# Nanobody designs against a thioredoxin-like protein

The target is a thioredoxin-like fold domain-containing protein from Methanosarcinales; the sequence shown may be one domain of it.

Target sequence: MDVIVKVFGSDPPCAKCKVAHDIAKKVSERIGEGVVVEKHGALSEEGDKYGIMMTPTVVVNDEIVVVGKAPSEKKLEELIRSKM

Starting nanobody: QVQLQESGGGLVQPGGSLRLSCAASGFTLRHYTLYWVRQAPEKGLEWVSTILVIDDSTYYKDSVKGRFTVSRDNAKNTLYLQMNSLKPEDAAQYYCARGMGGIYRNLEFDYRGQGTQVTVSS

The site includes a target strand running from Glu63 through the nonpolar Ile64, Val65, Val66 and Val67. Around it lie the loop residues Asp62 and Lys69, the helical Asp48, Lys49 and Tyr50, and a helix bearing Lys75, Leu76, Leu79, Ser82 and Lys83.

All structures and changes in binding described here come from computation, not experiment. Each design is compared with the parent sequence, meaning the best so far, and edits fall in the nanobody's binding loops, CDR1 to CDR3.

## Design 1

Problem: What does V53Q, in CDR2, do to predicted binding?

Solution: It is expected to reduce affinity. Binder Val53 rests against the target's Val65 and Leu79, while the glutamine design has no reliable pose. A longer, polar side chain probably suits this greasy patch poorly.

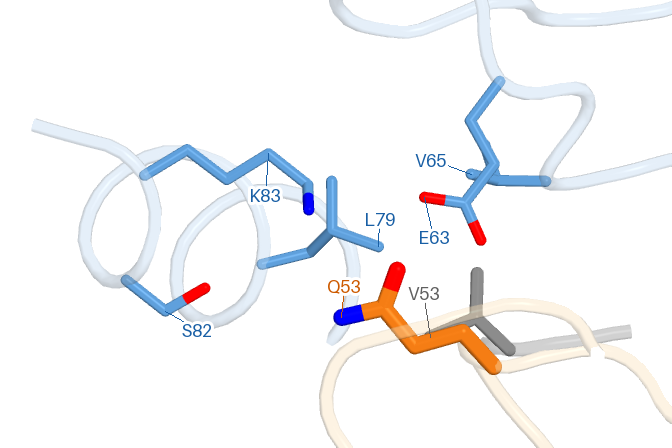
V53Q near target Val65 and Leu79, with the old side chain gray, the new one orange and target residues blue. Here and below, any dashes link polar atoms that lie close in one sampled model; the description keeps to bonds found in a majority of the models.

## Design 2

Problem: How does V53S fare at the same position?

Solution: It scores below the parent sequence and cannot be placed with confidence. Small, polar serine presumably cannot replace valine's nonpolar contact with target Val65 and Leu79.

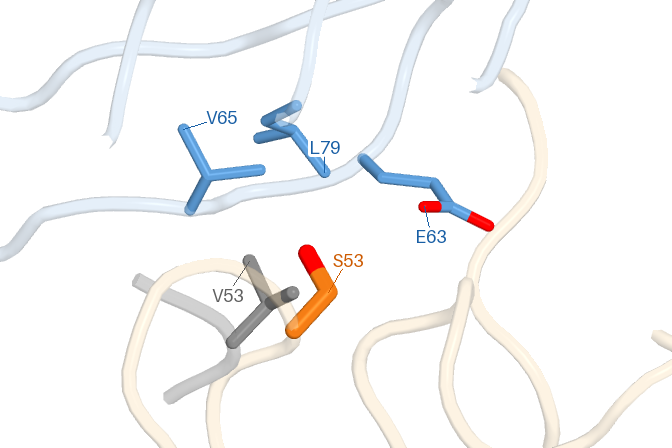
V53S beside target Glu63, Val65 and Leu79.

## Design 3

Problem: What follows from N106H, in CDR3?

Solution: Predicted affinity is about unchanged, so asparagine stays. Binder Asn106 has no consistent partner here, and histidine only grazes target Lys49, so little is gained or lost.

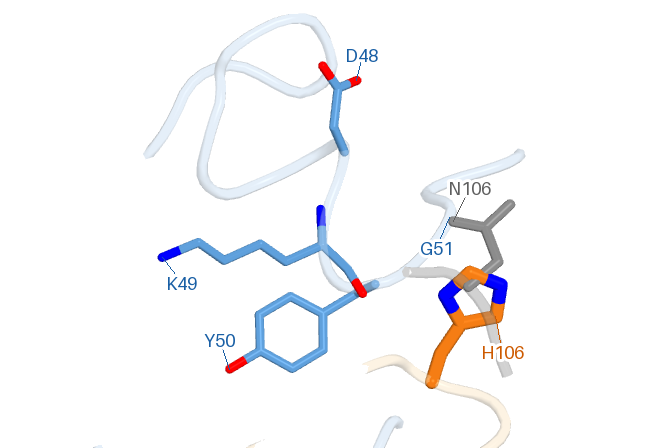
N106H with target Asp48, Lys49 and Tyr50.

## Design 4

Problem: Does I103Y, also in CDR3, change the prediction?

Solution: Yes, it is expected to reduce affinity. Binder Ile103 only brushes target Lys49, and the tyrosine design's pose is uncertain, so the contacts leave this result unexplained.

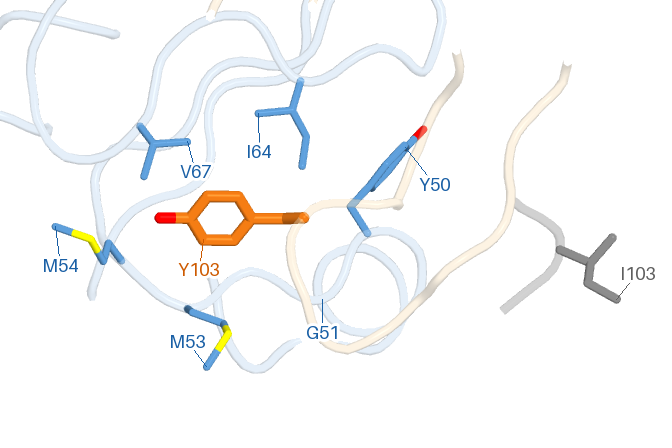
I103Y laid onto the parent sequence's pose, near target Tyr50, Met53, Ile64 and Val67.

## Design 5

Problem: Where does the CDR2 edit L52G rank?

Solution: It scores below the parent sequence. Binder Leu52 lies across target Val65, Val66 and Val67. Glycine has no side chain to cover them, which may be why no dependable pose emerges.

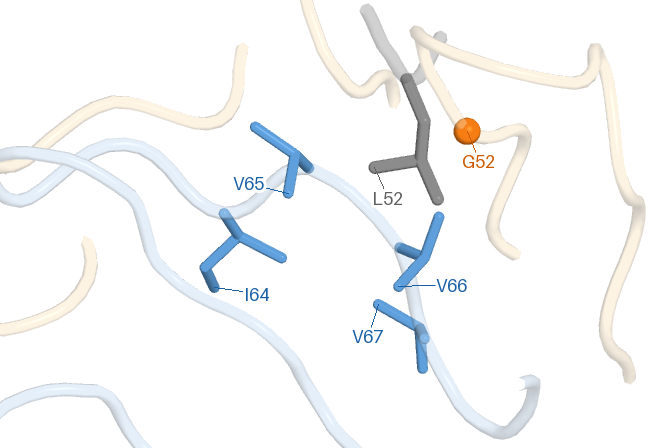
L52G along target Ile64 to Val67.

## Design 6

Problem: What is expected of T33K+G101R, in CDR1 and CDR3?

Solution: The pair is expected to reduce affinity. Binder Thr33 hydrogen-bonds with target Glu63 and the Ile64 backbone, while binder Gly101 bonds backbone to backbone with target Asp62. The new design has no trustworthy pose. Long, positive side chains may crowd these close contacts despite the nearby acids, but neither edit is tested alone.

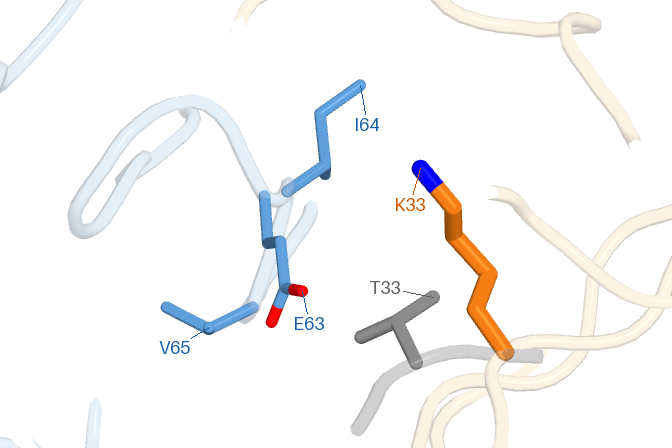
T33K with target Glu63, Ile64 and Val65.

## Design 7

Problem: How does Y32W+L52T, in CDR1 and CDR2, compare?

Solution: It scores below the parent sequence, and its placement is unclear. Binder Tyr32 lies against target Glu63, and binder Leu52 covers the strand's valines. Tryptophan adds bulk and threonine offers less nonpolar surface; either could be responsible.

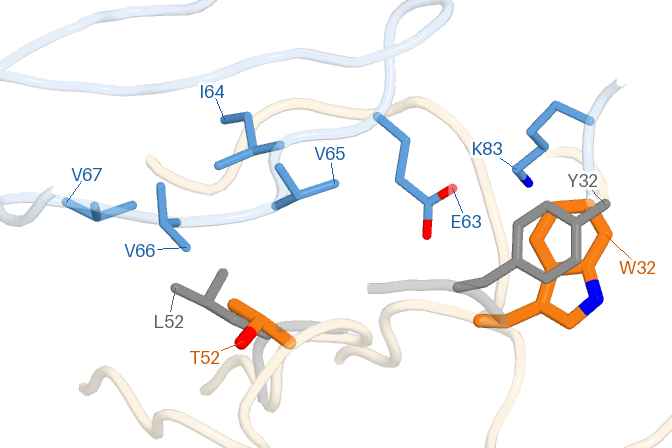
Y32W+L52T with target Glu63 to Val67 and Lys83.

## Design 8

Problem: I54L exchanges isomers in CDR2. What is the effect?

Solution: It is expected to enhance affinity and is carried forward. Both residues nestle against target Val65, Lys75, Leu76 and Leu79. Leucine gives up target Val66 but gains a backbone hydrogen bond with Val65. Elsewhere, binder Met100 meets target Asp62, and binder Ser57 loses its bond to target Lys69. Branching farther from the backbone may let the loop settle better against the strand.

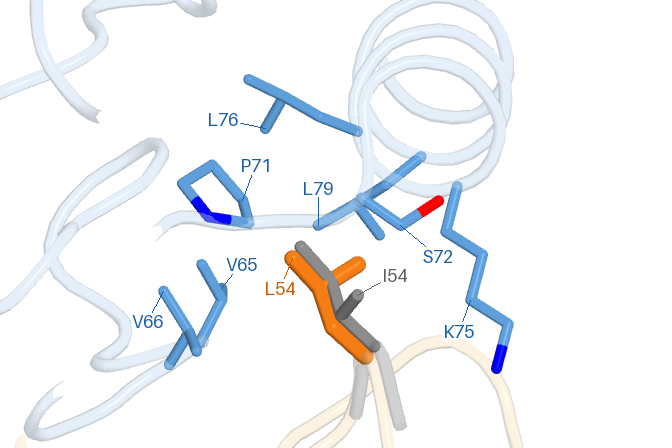
I54L among target Val65, Val66, Lys75, Leu76 and Leu79.

## Design 9

Problem: What does L52K do to the new parent sequence?

Solution: It is expected to reduce affinity sharply. Binder Leu52 spans target Ile64 to Val67, whereas the lysine design finds no convincing pose. Burying a charge against these nonpolar residues is probably costly.

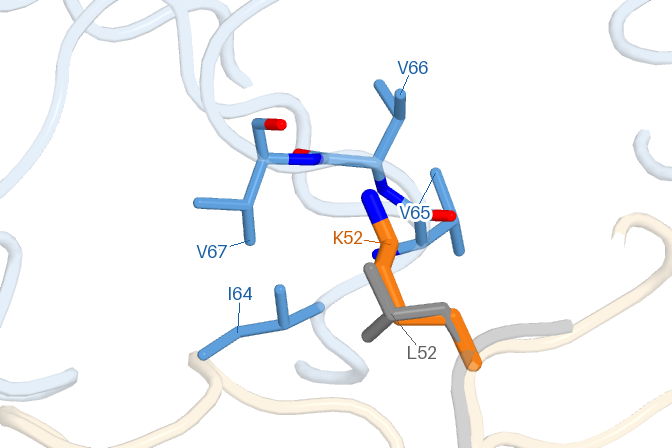
L52K laid onto the parent sequence's pose, beside target Ile64 to Val67.

## Design 10

Problem: How does Y32H, in CDR1, score?

Solution: It scores far above the parent sequence and replaces it. Histidine keeps tyrosine's contact with target Glu63 and adds a hydrogen bond to it. The smaller ring likely puts a donor within reach of the carboxylate. Binder Asn106 also gains a bond to the target's Asp48 backbone.

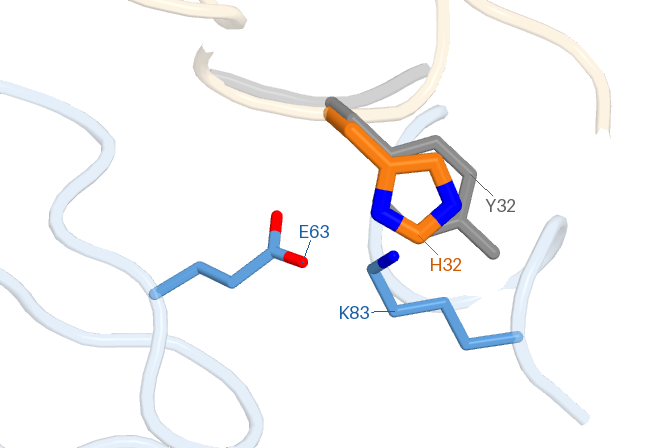
Y32H with target Glu63 and Lys83.

## Design 11

Problem: What happens with H32F+G101M?

Solution: This design scores far below the parent sequence. Phenylalanine loses histidine's hydrogen bond and only skims target Glu63 and Lys83. Binder Gly101 lightly touched target Ile64; methionine instead leans on target Lys49 and Tyr50, while binder Met100 and Asn106 lose their contacts. Both edits may contribute.

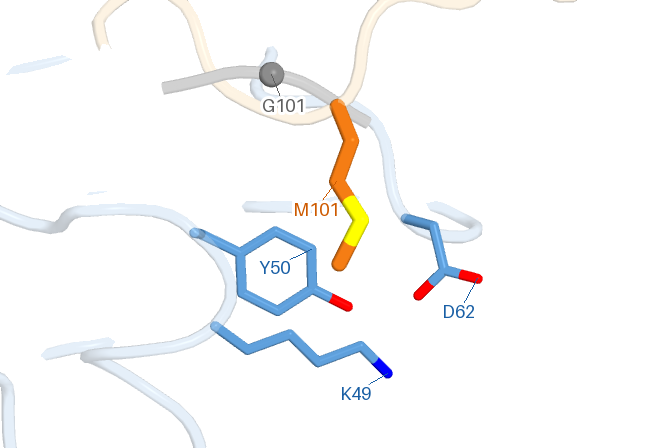
G101M near target Lys49, Tyr50 and Asp62.

## Design 12

Problem: Where does Y59I, in CDR2, rank?

Solution: It scores about level with the parent sequence and is not kept. Isoleucine sits more fully against target Val67 than tyrosine does, but binder His31 loses target Ser82 and Lys83, and binder Leu54 trades target Leu76 for Pro71. These shifts may cancel.

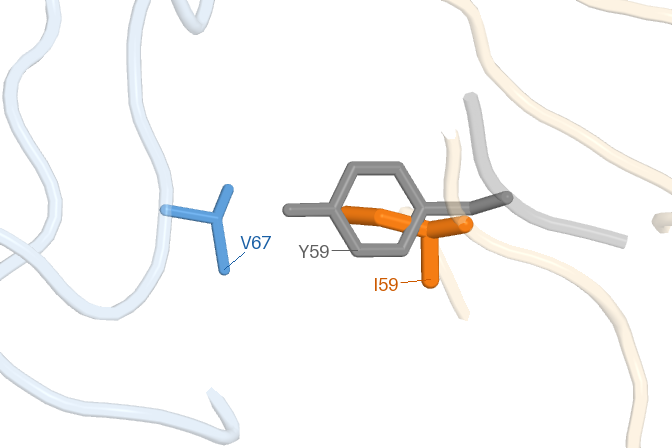
Y59I beside target Val67.

## Design 13

Problem: What is predicted for G101L, in CDR3?

Solution: It is expected to reduce affinity. Glycine's faint contact with target Ile64 gives way to faint ones with Lys49 and Asp62. Binder Met100 loses target Tyr50 and Asp62, and binder Asn106 loses target Asp48. The same losses appear in design 11, suggesting that bulk here displaces the loop.

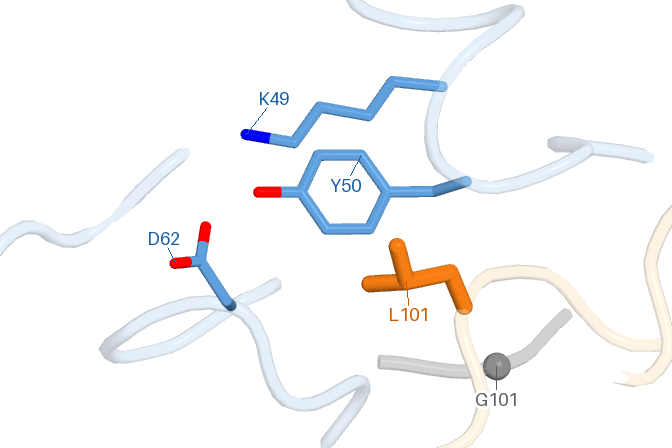
G101L near target Lys49, Tyr50 and Asp62.

## Design 14

Problem: L52W puts an aromatic ring in CDR2. How does it fare?

Solution: It scores far below the parent sequence. Tryptophan reaches target Ile64 and Val67 but gives up leucine's contacts with Val65 and Val66. Shape appears to matter here as well as hydrophobicity.

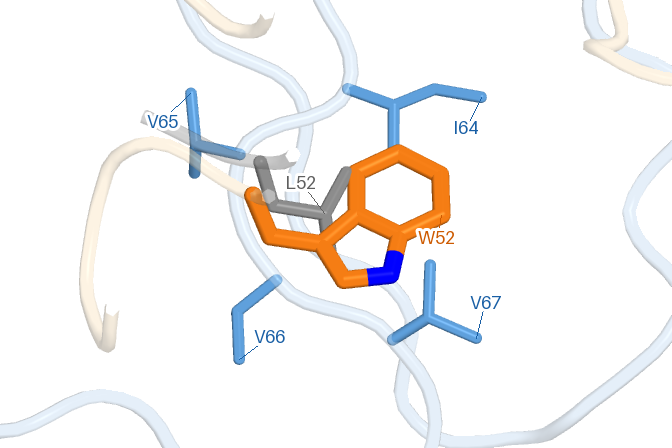
L52W along target Ile64 to Val67.

## Design 15

Problem: What does N106T do?

Solution: Expected affinity stays about the same, and the parent sequence stands. Threonine drops asparagine's hydrogen bond to the target's Asp48 backbone and finds no lasting partner, while binder Met100 leaves target Tyr50. Neither contact seems to contribute much.

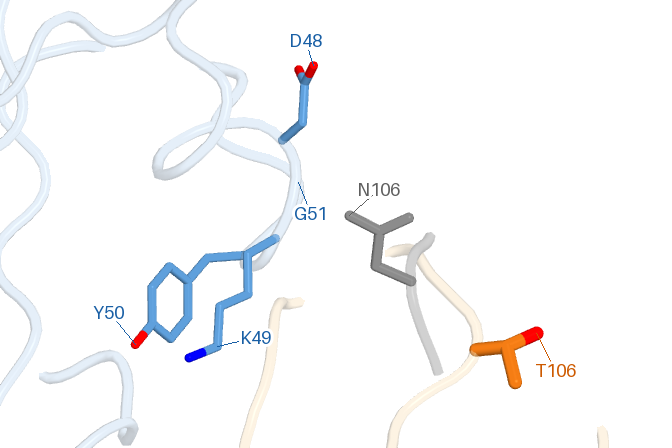
N106T with target Asp48, Lys49 and Tyr50.

## Design 16

Problem: With binder His32 now present, how does L54I compare?

Solution: It scores below the parent sequence, in agreement with design 8. Isoleucine touches the same target residues as leucine, plus Val66, so lost contacts do not explain the result. Leucine's shape may simply fit better between strand and helix.

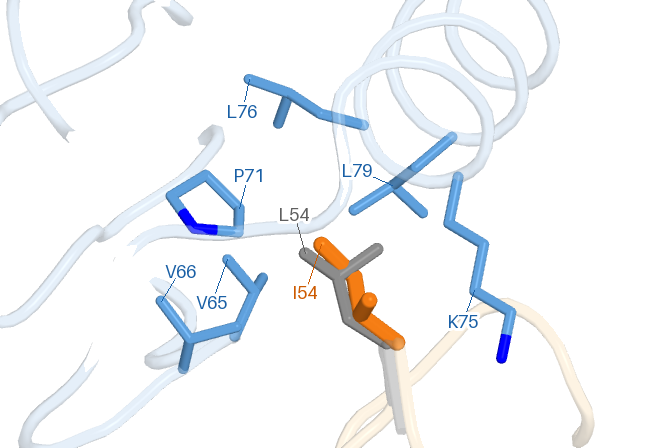
L54I among target Val65, Val66, Lys75, Leu76 and Leu79.

## Design 17

Problem: What is the effect of V53A?

Solution: It is expected to reduce affinity. Alanine keeps target Val65 but no longer reaches Leu79. Binder Arg30 gains a salt bridge with target Glu78, and binder His31 a hydrogen bond to target Ser82, but these apparently cannot offset the lost nonpolar contact.

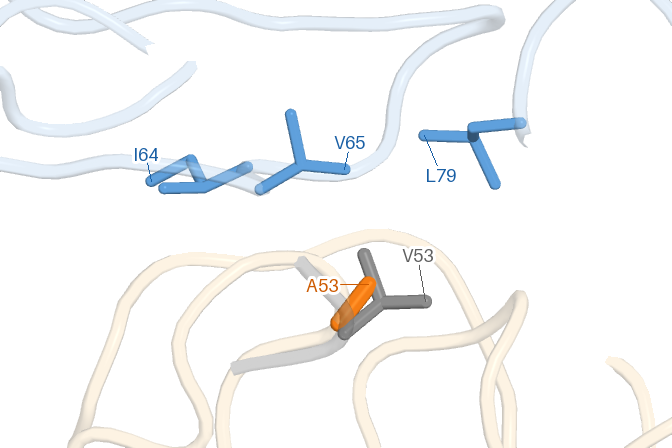
V53A with target Ile64, Val65 and Leu79.

## Design 18

Problem: How does M100R+I103L, both in CDR3, score?

Solution: It scores above the parent sequence, and both edits are kept. Arginine retains methionine's contact with target Asp62 and lets go of Tyr50. Binder Ile103 rested on target Val67, whereas leucine only brushes Tyr50, Ile64 and Val67. Binder Gly101 regains its backbone bond with target Asp62. That bond and a positive charge near the acid may help, though neither edit can be credited alone.

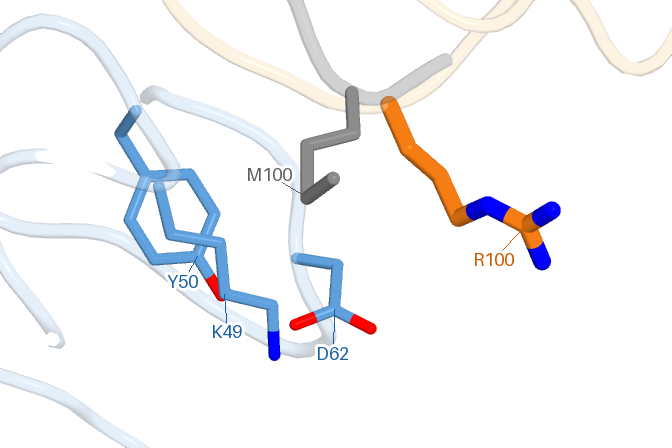
M100R near target Lys49, Tyr50 and Asp62.

## What the predictions favor

Design 18 is the best overall. It carries Y32H+I54L+M100R+I103L, scores far above the starting nanobody and has a confidently predicted interface.

Final sequence: QVQLQESGGGLVQPGGSLRLSCAASGFTLRHHTLYWVRQAPEKGLEWVSTILVLDDSTYYKDSVKGRFTVSRDNAKNTLYLQMNSLKPEDAAQYYCARGRGGLYRNLEFDYRGQGTQVTVSS

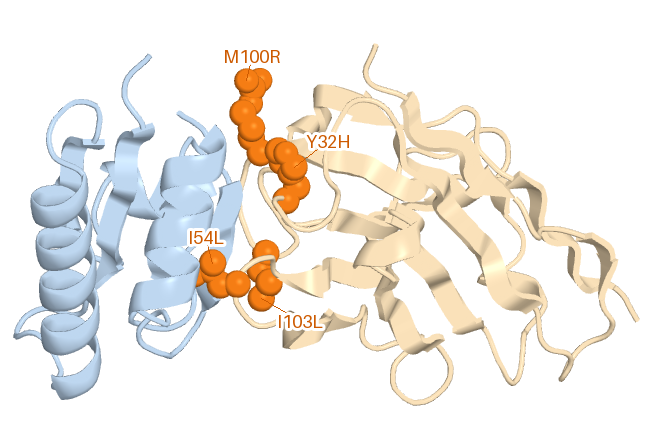
The final complex, with the target pale blue, the binder pale orange and side chains that differ from the start as orange spheres.

The predictions favor medium-sized aliphatic side chains in CDR2. Binder Leu52 covers the target strand from Ile64 to Val67, while binder Val53 and Leu54 bridge target Val65 and the helix around Leu79. Beside them, binder Asp55, which is never varied, forms a salt bridge with target Lys69.

The target's acidic residues favor well-placed polar partners. Binder His32 hydrogen-bonds to target Glu63, and binder Thr33 to Glu63 and the Ile64 backbone. Binder Gly101 brings its backbone to target Asp62, next to binder Arg100, which is favored at least in combination with Leu103. Binder positions 59 and 106 tolerate the edits tried.

In the binder, the predictions argue against glycine, lysine or tryptophan at 52, polar or smaller residues at 53, isoleucine at 54 and tyrosine at 103. They also disfavor bulk at 101 and, on the weaker evidence of paired edits, phenylalanine or tryptophan at 32 and lysine at 33.